A nanobody against an archaeal JAB domain-containing protein

The target was a JAB domain-containing protein from Archaea: MWKIEKKLFLEILNTTKQLYPKEFLCFLGGNKQKQEITEFVFIPNKSNENSVYFQEQDIPFDENIIGTIHSHPSYSNLYPSKADKKIFQKYFINIIISFPFGENDYKAYNQKSEEINIQFI

The starting nanobody, numbered sequentially rather than by an antibody scheme, was: EVQLVESGGGLVQPGGSLRLSCAASDYTFGFPVMGWYRQAPGKGREFVAAIKLSGSTDYADSVKGRFTISRDNSKNTVYLQMNSLRAEDTAVYYCAAKNSYSGSYKYWGQGTQVTVSS

Folding the sequences together gives this model.
Amino acid sequence: MWKIEKKLFLEILNTTKQLYPKEFLCFLGGNKQKQEITEFVFIPNKSNENSVYFQEQDIPFDENIIGTIHSHPSYSNLYPSKADKKIFQKYFINIIISFPFGENDYKAYNQKSEEINIQFI
Amino acid sequence: EVQLVESGGGLVQPGGSLRLSCAASDYTFGFPVMGWYRQAPGKGREFVAAIKLSGSTDYADSVKGRFTISRDNSKNTVYLQMNSLRAEDTAVYYCAAKNSYSGSYKYWGQGTQVTVSS
């Protein structure tokens, strides 16, 4: 089961609230073998209310990138689009958060876009 | 290419005020942490203030109550409002940014001179 510190998760929820209504995307750093999410990694990008645009060459190679997290500005929209599913295939864990960005306004997905649980520690 | 460009430095009398700005390129929603460091002649670079994208701030004890860090995410810009300036605040002020909440600052500006003198 993938694990994340609650303090770290609350930080990203607050960050997303500051950017609302723009979509927010960053990468998850951590340890695949231990299934630990330990870091949010931001890269240069452009965004609007419907999309985030970035170049793959800007993804830090020296970070242990294990996943993604992104926001949907629509209320309780926790389900991946076709474009989201293509991104999810490249990473071990993928989190969607949605308005109103409370502690329960998230779902996590594996590489096959199947819902999985995460543990807050 | 990510660039940090500081502005707003200058010469000011003791007790005066100055506002520094740091504009960042290539980050539409900004860096998770941005901050200010300063370096006086013959001294090491020291922490002044930092602000997270979430709004949380941190200050060096020497500037608390006199300096205020803020950010405007729509402009990818961080500000340092410096009030009640003292001769000891004379330094080159550097803007810095991280691309994560932990780890080291990866991006640095070229610096802007602040001189507090009669």
């Amino acid at each position: 089961m993938w694990k994340i510190e609650k303090k770290l998760f609350l930080e990203i929820l607050n960050t997303t609230k500051q950017l609302y209504p723009k979509e927010f995307l960053c990468f998850l750093g951590g340890n695949k073998q231990k299934q630990e999410i330990t870091e949010f990694v931001f890269i240069p990008n452009k965004s609007n209310e419907n999309s985030v645009y970035f170049q793959e060459q800007d993804i830090p190679f020296d970070e242990n990138i294990i996943g993604t997290i992104h926001s949907h500005p629509s209320y309780s929209n926790l389900y991946p689009s076709k474009a989201d599913k293509k991104i999810f295939q490249k990473y071990f864990i993928n989190i969607i958060i949605s308005f109103p960005f409370g502690e329960n306004d998230y779902k996590a997905y594996n590489q096959k876009s199947e819902e999985i649980n995460i543990q807050f520690i | 290419e990510v660039q940090l460009v500081e502005s707003g430095g200058g010469l000011v009398q003791p007790g005066g005020s100055l506002r520094l700005s740091c504009a960042a390129s290539d980050y539409t929603f900004g860096f998770p942490v941005m901050g200010w460091y300063r370096q006086a002649p013959g001294k090491g670079r020291e922490f002044v203030a930092a602000i997270k994208l979430s709004g949380s701030t941190d200050y060096a004890d020497s500037v608390k109550g006199r300096f205020t860090i803020s950010r405007d995410n729509s402009k990818n810009t961080v500000y340092l409002q410096m009030n009640s300036l003292r001769a000891e605040d004379t330094a080159v002020y550097y803007c810095a940014a991280k691309n994560s909440y932990s780890g080291s600052y990866k991006y640095w500006g070229q610096g802007t001179q602040v001189t507090v003198s009669s």

Every structure and every effect on binding described here came from computation, not experiment.

The first trial made L53F in the binder's CDR2. The starting design, which served as the reference, could not be placed reliably on the target, so L53 had no assignable partners. Benchmarked against it, the variant ranked lower for predicted binding and was dropped. Its placement was also uncertain, leaving no contacts to explain the result.

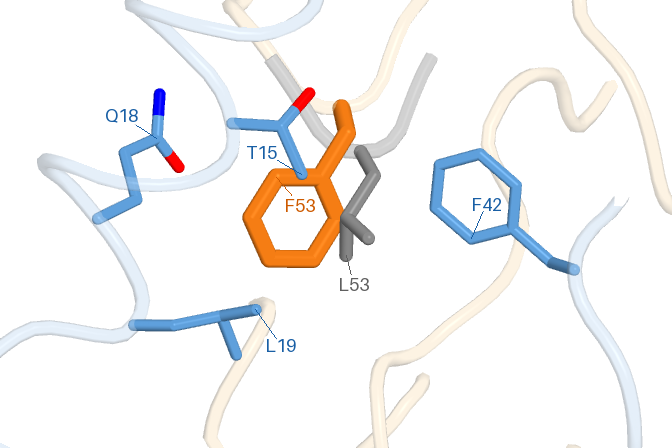
L53F near target T15, Q18, L19 and F42, with the old side chain gray, the new one orange and target residues blue. Each close-up shows one of several predicted models, with close polar atoms joined by dashes; the description keeps to bonds found in a majority of the models.

Next came S54N at the neighboring CDR2 serine, whose contacts were likewise unknown. Swapping in asparagine was predicted to leave a weaker binder. The model still gave no dependable arrangement, and the serine stayed.

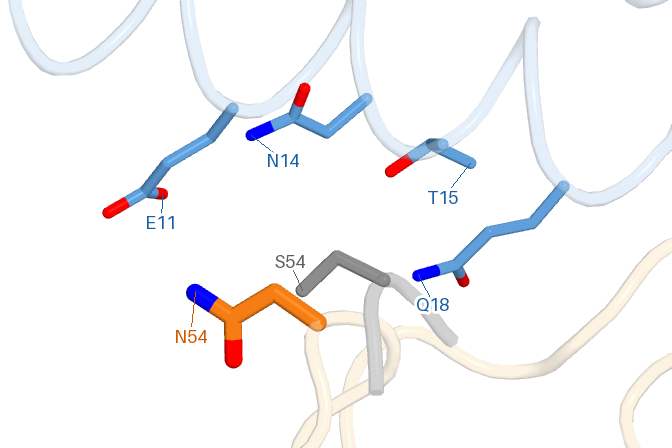
S54N with target E11, N14, T15 and Q18.

The third trial combined T28H in CDR1 with Y101D and S102T in CDR3, all at positions without defined partners. With these edits, predicted association deteriorated. The docking remained unresolved, no single edit could be blamed, and none was kept.

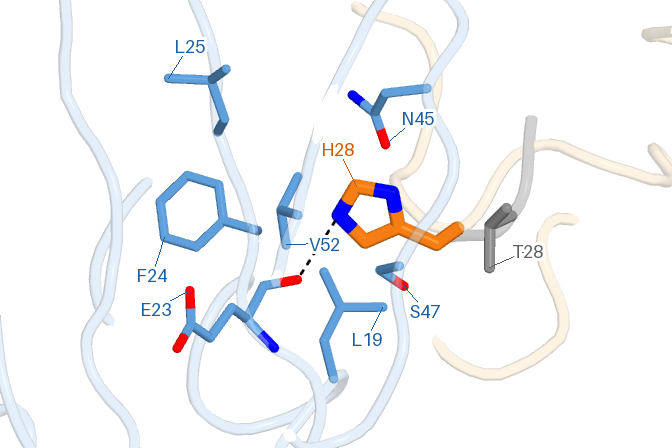
T28H with target L19, E23, F24, L25, N45, S47 and V52.

P32A replaced a CDR1 proline that also had no established contacts. The edit was predicted to enhance affinity and became the reference. The binder now had a credible pose, with A32 against target F42. Removing the proline ring may have let the loop settle onto that side chain.

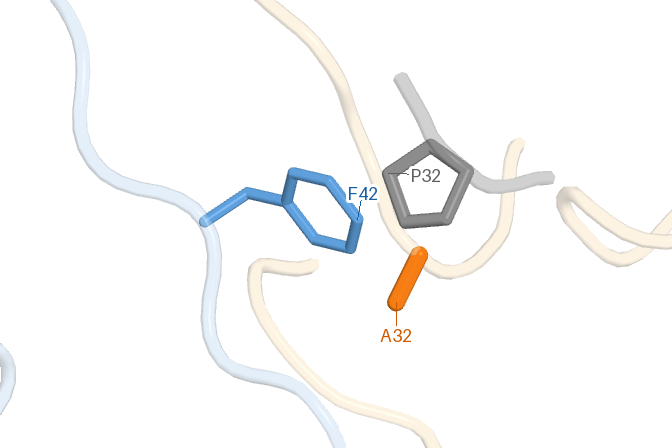
P32A with target F42.

F29Y, N99K and S102T followed together. Binder F29 and N99 both leaned on target F42; N99 also touched target P60 and hydrogen-bonded to the F42 backbone through both its main chain and its side chain. Binder S102 hydrogen-bonded to target E39. Engagement was predicted to be severely impaired, and the set was discarded. The pose became unreliable, plausibly because several anchors were disturbed at once.

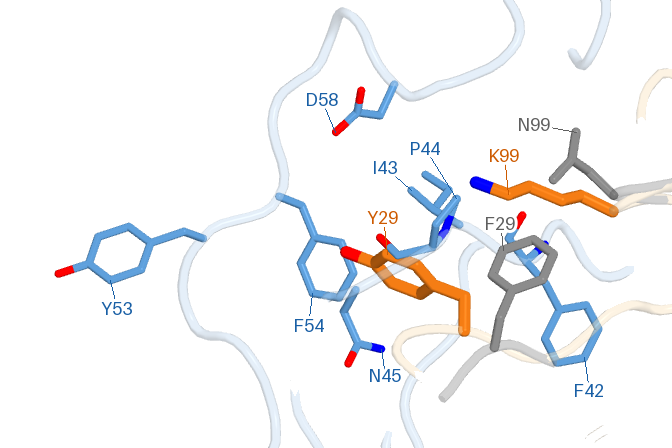
F29Y and N99K, laid onto the earlier design's pose, with target F42, I43, P44, N45, Y53, F54 and D58.

The sixth trial made G30S, N99S and S100P. Binder G30 grazed target F42, N99 bonded to that residue's backbone, and S100 lay against target E39 while hydrogen-bonding to target E63. The variant ranked far below the reference for predicted binding and was rejected. It had no trustworthy placement. Serine may be too short to stand in for N99, and proline lacks both a hydroxyl and a backbone NH, but their effects could not be separated.

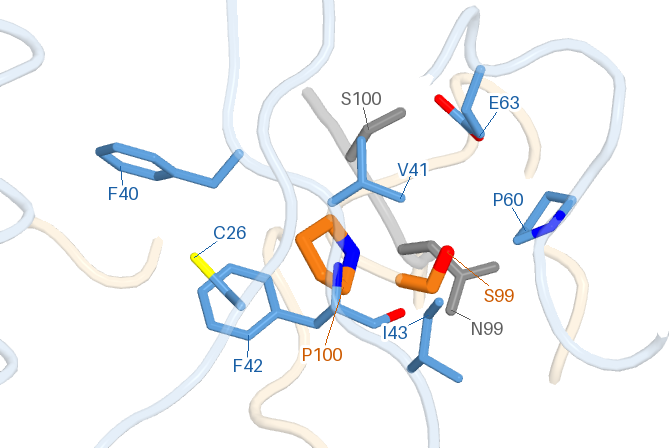
N99S and S100P, laid onto the earlier design's pose, with target C26, F40, V41, F42, I43, P60 and E63.

L53F was then tried on the A32 background, where the leucine touched target T15 and F42. Swapping in phenylalanine gave a much stronger predicted binder, which became the reference. The ring reached target E11, I12 and T15 on a helix, along with F40 and F42, apparently filling a largely hydrophobic patch more fully. Binder F29 gained backbone hydrogen bonds to target N45, while binder Y101 lost its bond to target E11. Given the first trial, the ring probably helped only once A32 had established the pose.

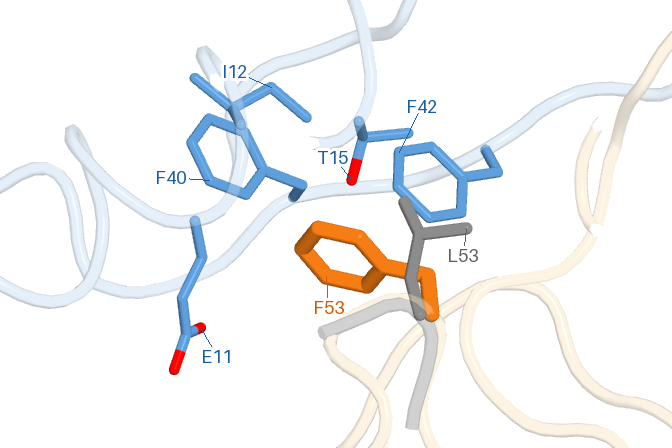
L53F with target E11, I12, T15, F40 and F42.

N99V changed, on its own, the CDR3 asparagine that bonded to the target F42 backbone and touched P60. With valine, modelled association deteriorated sharply, so N99 stayed. V99 kept the main-chain bond and packed against target V41, F42 and P60, but could not make the side-chain bond. Binder Y27 and T28 also lost contacts with target N45. Extra nonpolar packing seemed a poor substitute for a well-placed amide.

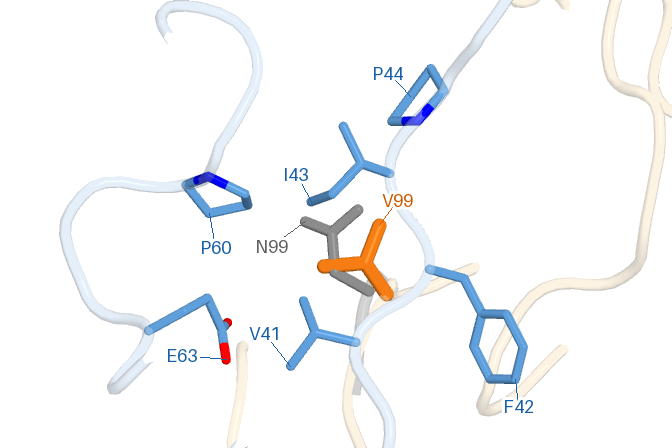
N99V with target V41, F42, I43, P44, P60 and E63.

G103Y put a large ring on a CDR3 glycine that only brushed target E63. The edit was predicted to reduce affinity greatly and was not kept. The model could no longer position the binder with confidence. Perhaps the loop, as it stood, needed a backbone shape that glycine adopts easily.

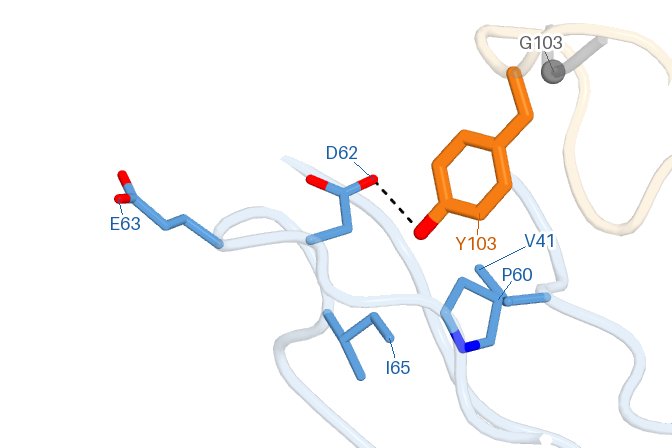
G103Y with target V41, P60, D62, E63 and I65.

S54N came up again, now with the serine resting on target E11. Engagement was predicted to be roughly preserved, and the reference was unchanged. N54 added a hydrogen bond to E11, but binder Y101 lost its backbone bond to target E39, so gain and loss may have cancelled.

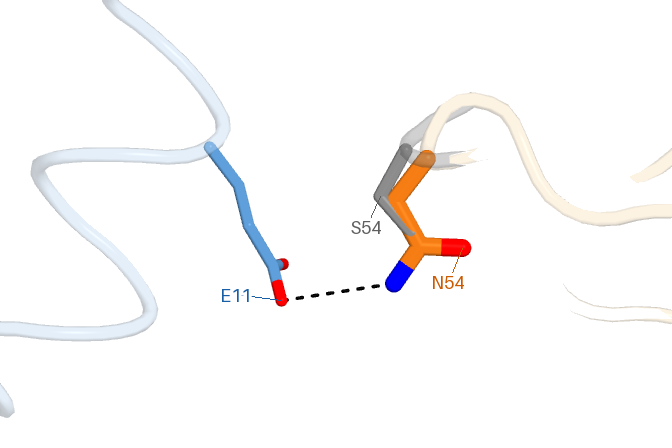
S54N with target E11.

S102K replaced the CDR3 serine that held target E39 through both its hydroxyl and its backbone. Against the reference, it ranked lower for predicted binding and was set aside. Despite its complementary charge, the lysine only packed against E39 and formed no salt bridge. Binder Y101 also lost its bond to E39, suggesting that short, well-aligned donors mattered more here than charge.

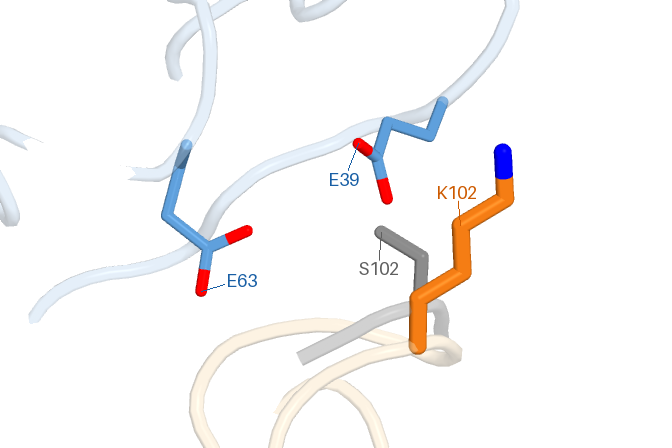
S102K with target E39 and E63.

S54D, S100K and Y107F went in together. Binder S54 touched target E11, S100 touched target V41 and bonded to E63, and Y107 lay on target P44. The swap left a much weaker predicted binder and was abandoned. F107 kept the P44 contact, and K100 exchanged the E63 bond for a salt bridge with target E39, to which binder S102 lost its backbone bond. D54 set a negative charge beside target E11. That repulsion was a plausible culprit, though it was never isolated.

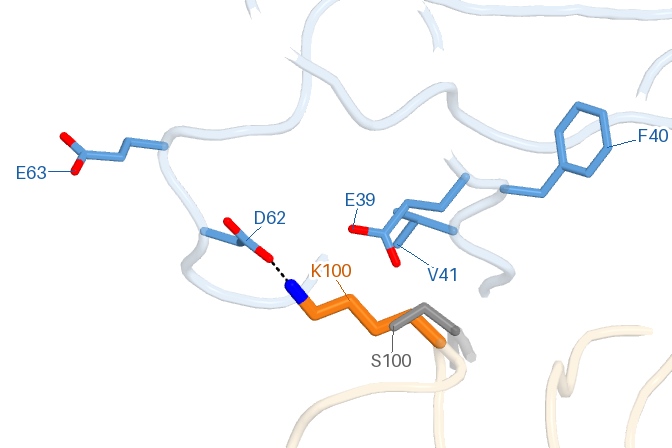
S100K with target E39, F40, V41, D62 and E63.

S102P returned to the serine that bonded twice to target E39. With proline, predicted association fell steeply, and the serine was retained. P102 merely touched E39, having no donor to offer. The binder shifted, gaining some contacts but losing those of its V2 with target P44 and of its Y27 and T28 backbone with target N45. As with lysine, losing the E39 bonds seemed costly.

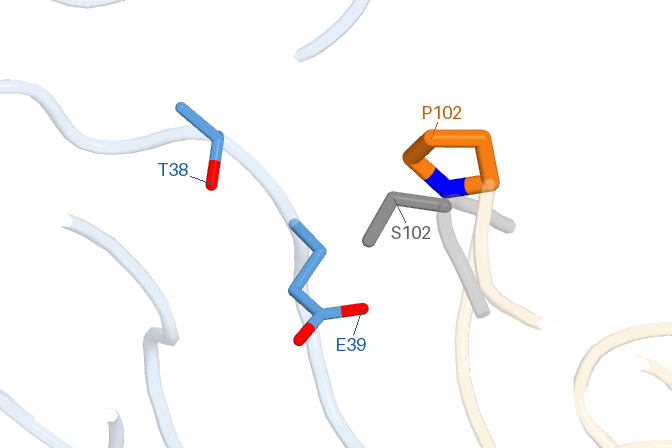
S102P with target T38 and E39, the old binder laid onto the new pose.

Y27A trimmed a CDR1 tyrosine that rested on target P44 and N45. It was predicted to reduce affinity and was dropped. Alanine scarcely reached either residue, and binder F29 lost its backbone bonds to N45 and its contact with target T15. The ring probably braced the neighboring stretch of CDR1 as well as supplying its own packing.

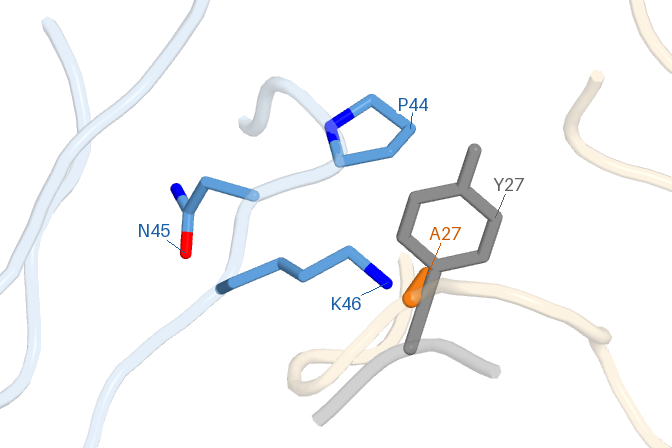
Y27A with target P44, N45 and K46.

K106L replaced a CDR3 lysine that formed salt bridges with target D62 and E63. Engagement was predicted to be badly impaired, so the lysine stayed. Leucine found no lasting partner, and CDR1 lost contacts with target N45 and K46. The charge pairing had likely helped steady the whole pose.

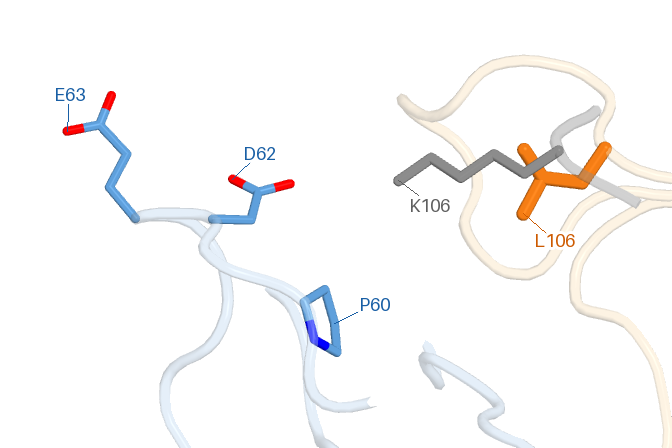
K106L with target P60, D62 and E63.

F53G removed the binder ring lying across target E11, I12, T15, F40 and F42. The variant ranked far below the reference for predicted binding and was rejected. Glycine made no consistent contact. With A32 in place, the order of glycine, leucine and phenylalanine suggested that this patch rewarded hydrophobic bulk.

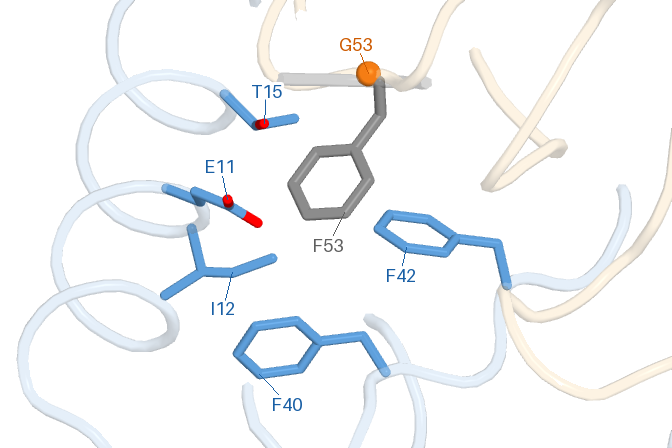
F53G with target E11, I12, T15, F40 and F42.

G103N put a polar side chain on the binder glycine at the edge of target E63. Swapping it in gave a far weaker predicted binder, and it was not adopted. As with tyrosine alone, the placement became uncertain, hinting that loop shape, more than side-chain size, was the difficulty.

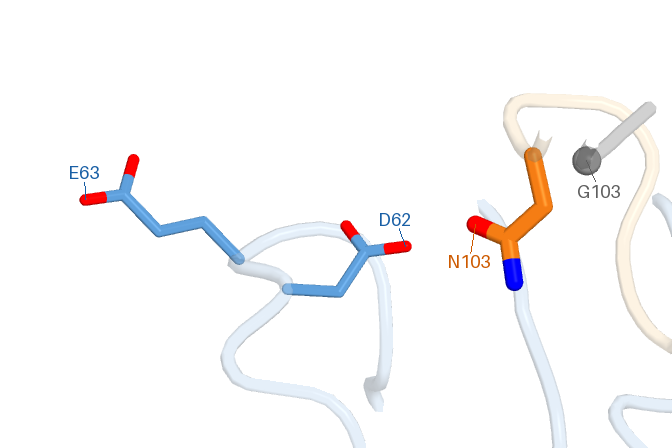
G103N with target D62 and E63.

S54N, G103Y and S104P were then combined. Binder S54 touched target E11, G103 skimmed target E63, and S104 had no persistent partner. With all three, predicted association improved, and this became the reference. N54 bonded to E11, while Y103 packed on target V41, P60 and D62 and hydrogen-bonded to D62. Binder S100 traded its E63 bond for bonds to target E39 and the F40 backbone. P104 made no steady contact but may have shaped the loop to accept tyrosine. Since S54N alone had been neutral on this reference and G103Y alone very unfavorable, the gain belonged to the combination.

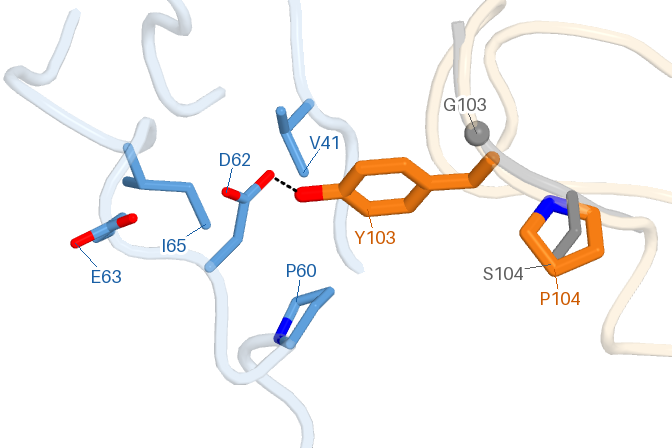
G103Y and S104P with target V41, P60, D62, E63 and I65.

A32Q enlarged the CDR1 alanine that sat against target F42. It was predicted to reduce affinity greatly and was discarded. Glutamine made only glancing contact with target F40 and F42, while binder F53 lost target E11 and I12 and binder F29 lost target T15. The longer polar side chain probably pushed these rings away from the helix.

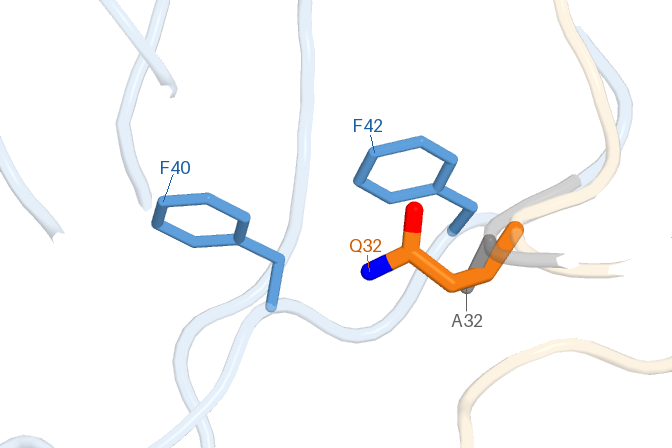
A32Q with target F40 and F42.

The best design carried P32A, L53F, S54N, G103Y and S104P, with a confidently modelled interface and far better predicted binding than the start: EVQLVESGGGLVQPGGSLRLSCAASDYTFGFAVMGWYRQAPGKGREFVAAIKFNGSTDYADSVKGRFTISRDNSKNTVYLQMNSLRAEDTAVYYCAAKNSYSYPYKYWGQGTQVTVSS

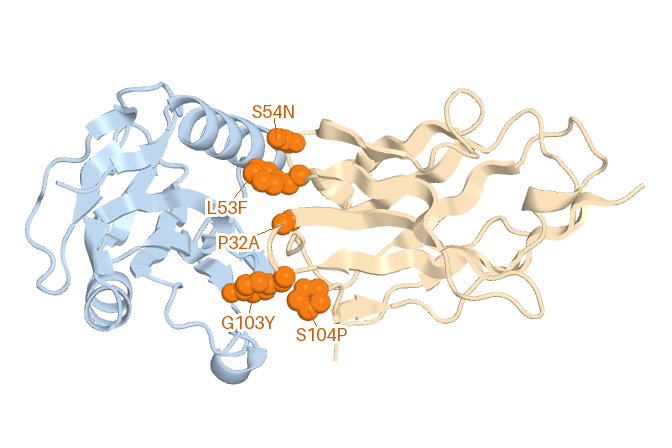
The final complex, with the target pale blue, the binder pale orange and side chains that differ from the start as orange spheres.

Overall, the predictions favored a binder built around target F42, with a small alanine at binder position 32, aromatic F29 alongside, and F53 covering the patch between F42 and the helix. They favored a ring at binder 27 over target P44 and N45, supporting CDR1's backbone bonds to N45. In CDR3, they preferred the N99 amide against the target F42 backbone and short hydroxyl donors at 100 and 102 facing target E39. They also preferred lysine to leucine at binder 106 near target D62 and E63, although those salt bridges were not evident in the final model. Tyrosine at binder 103 suited target V41, P60 and D62, but was favored only alongside N54 and P104. The changes to avoid were proline or glutamine at 32, stripping the rings at 27 or 53, losing the hydrogen bonds at 99 or 102, replacing G103 alone and, less certainly, placing an acidic residue beside target E11.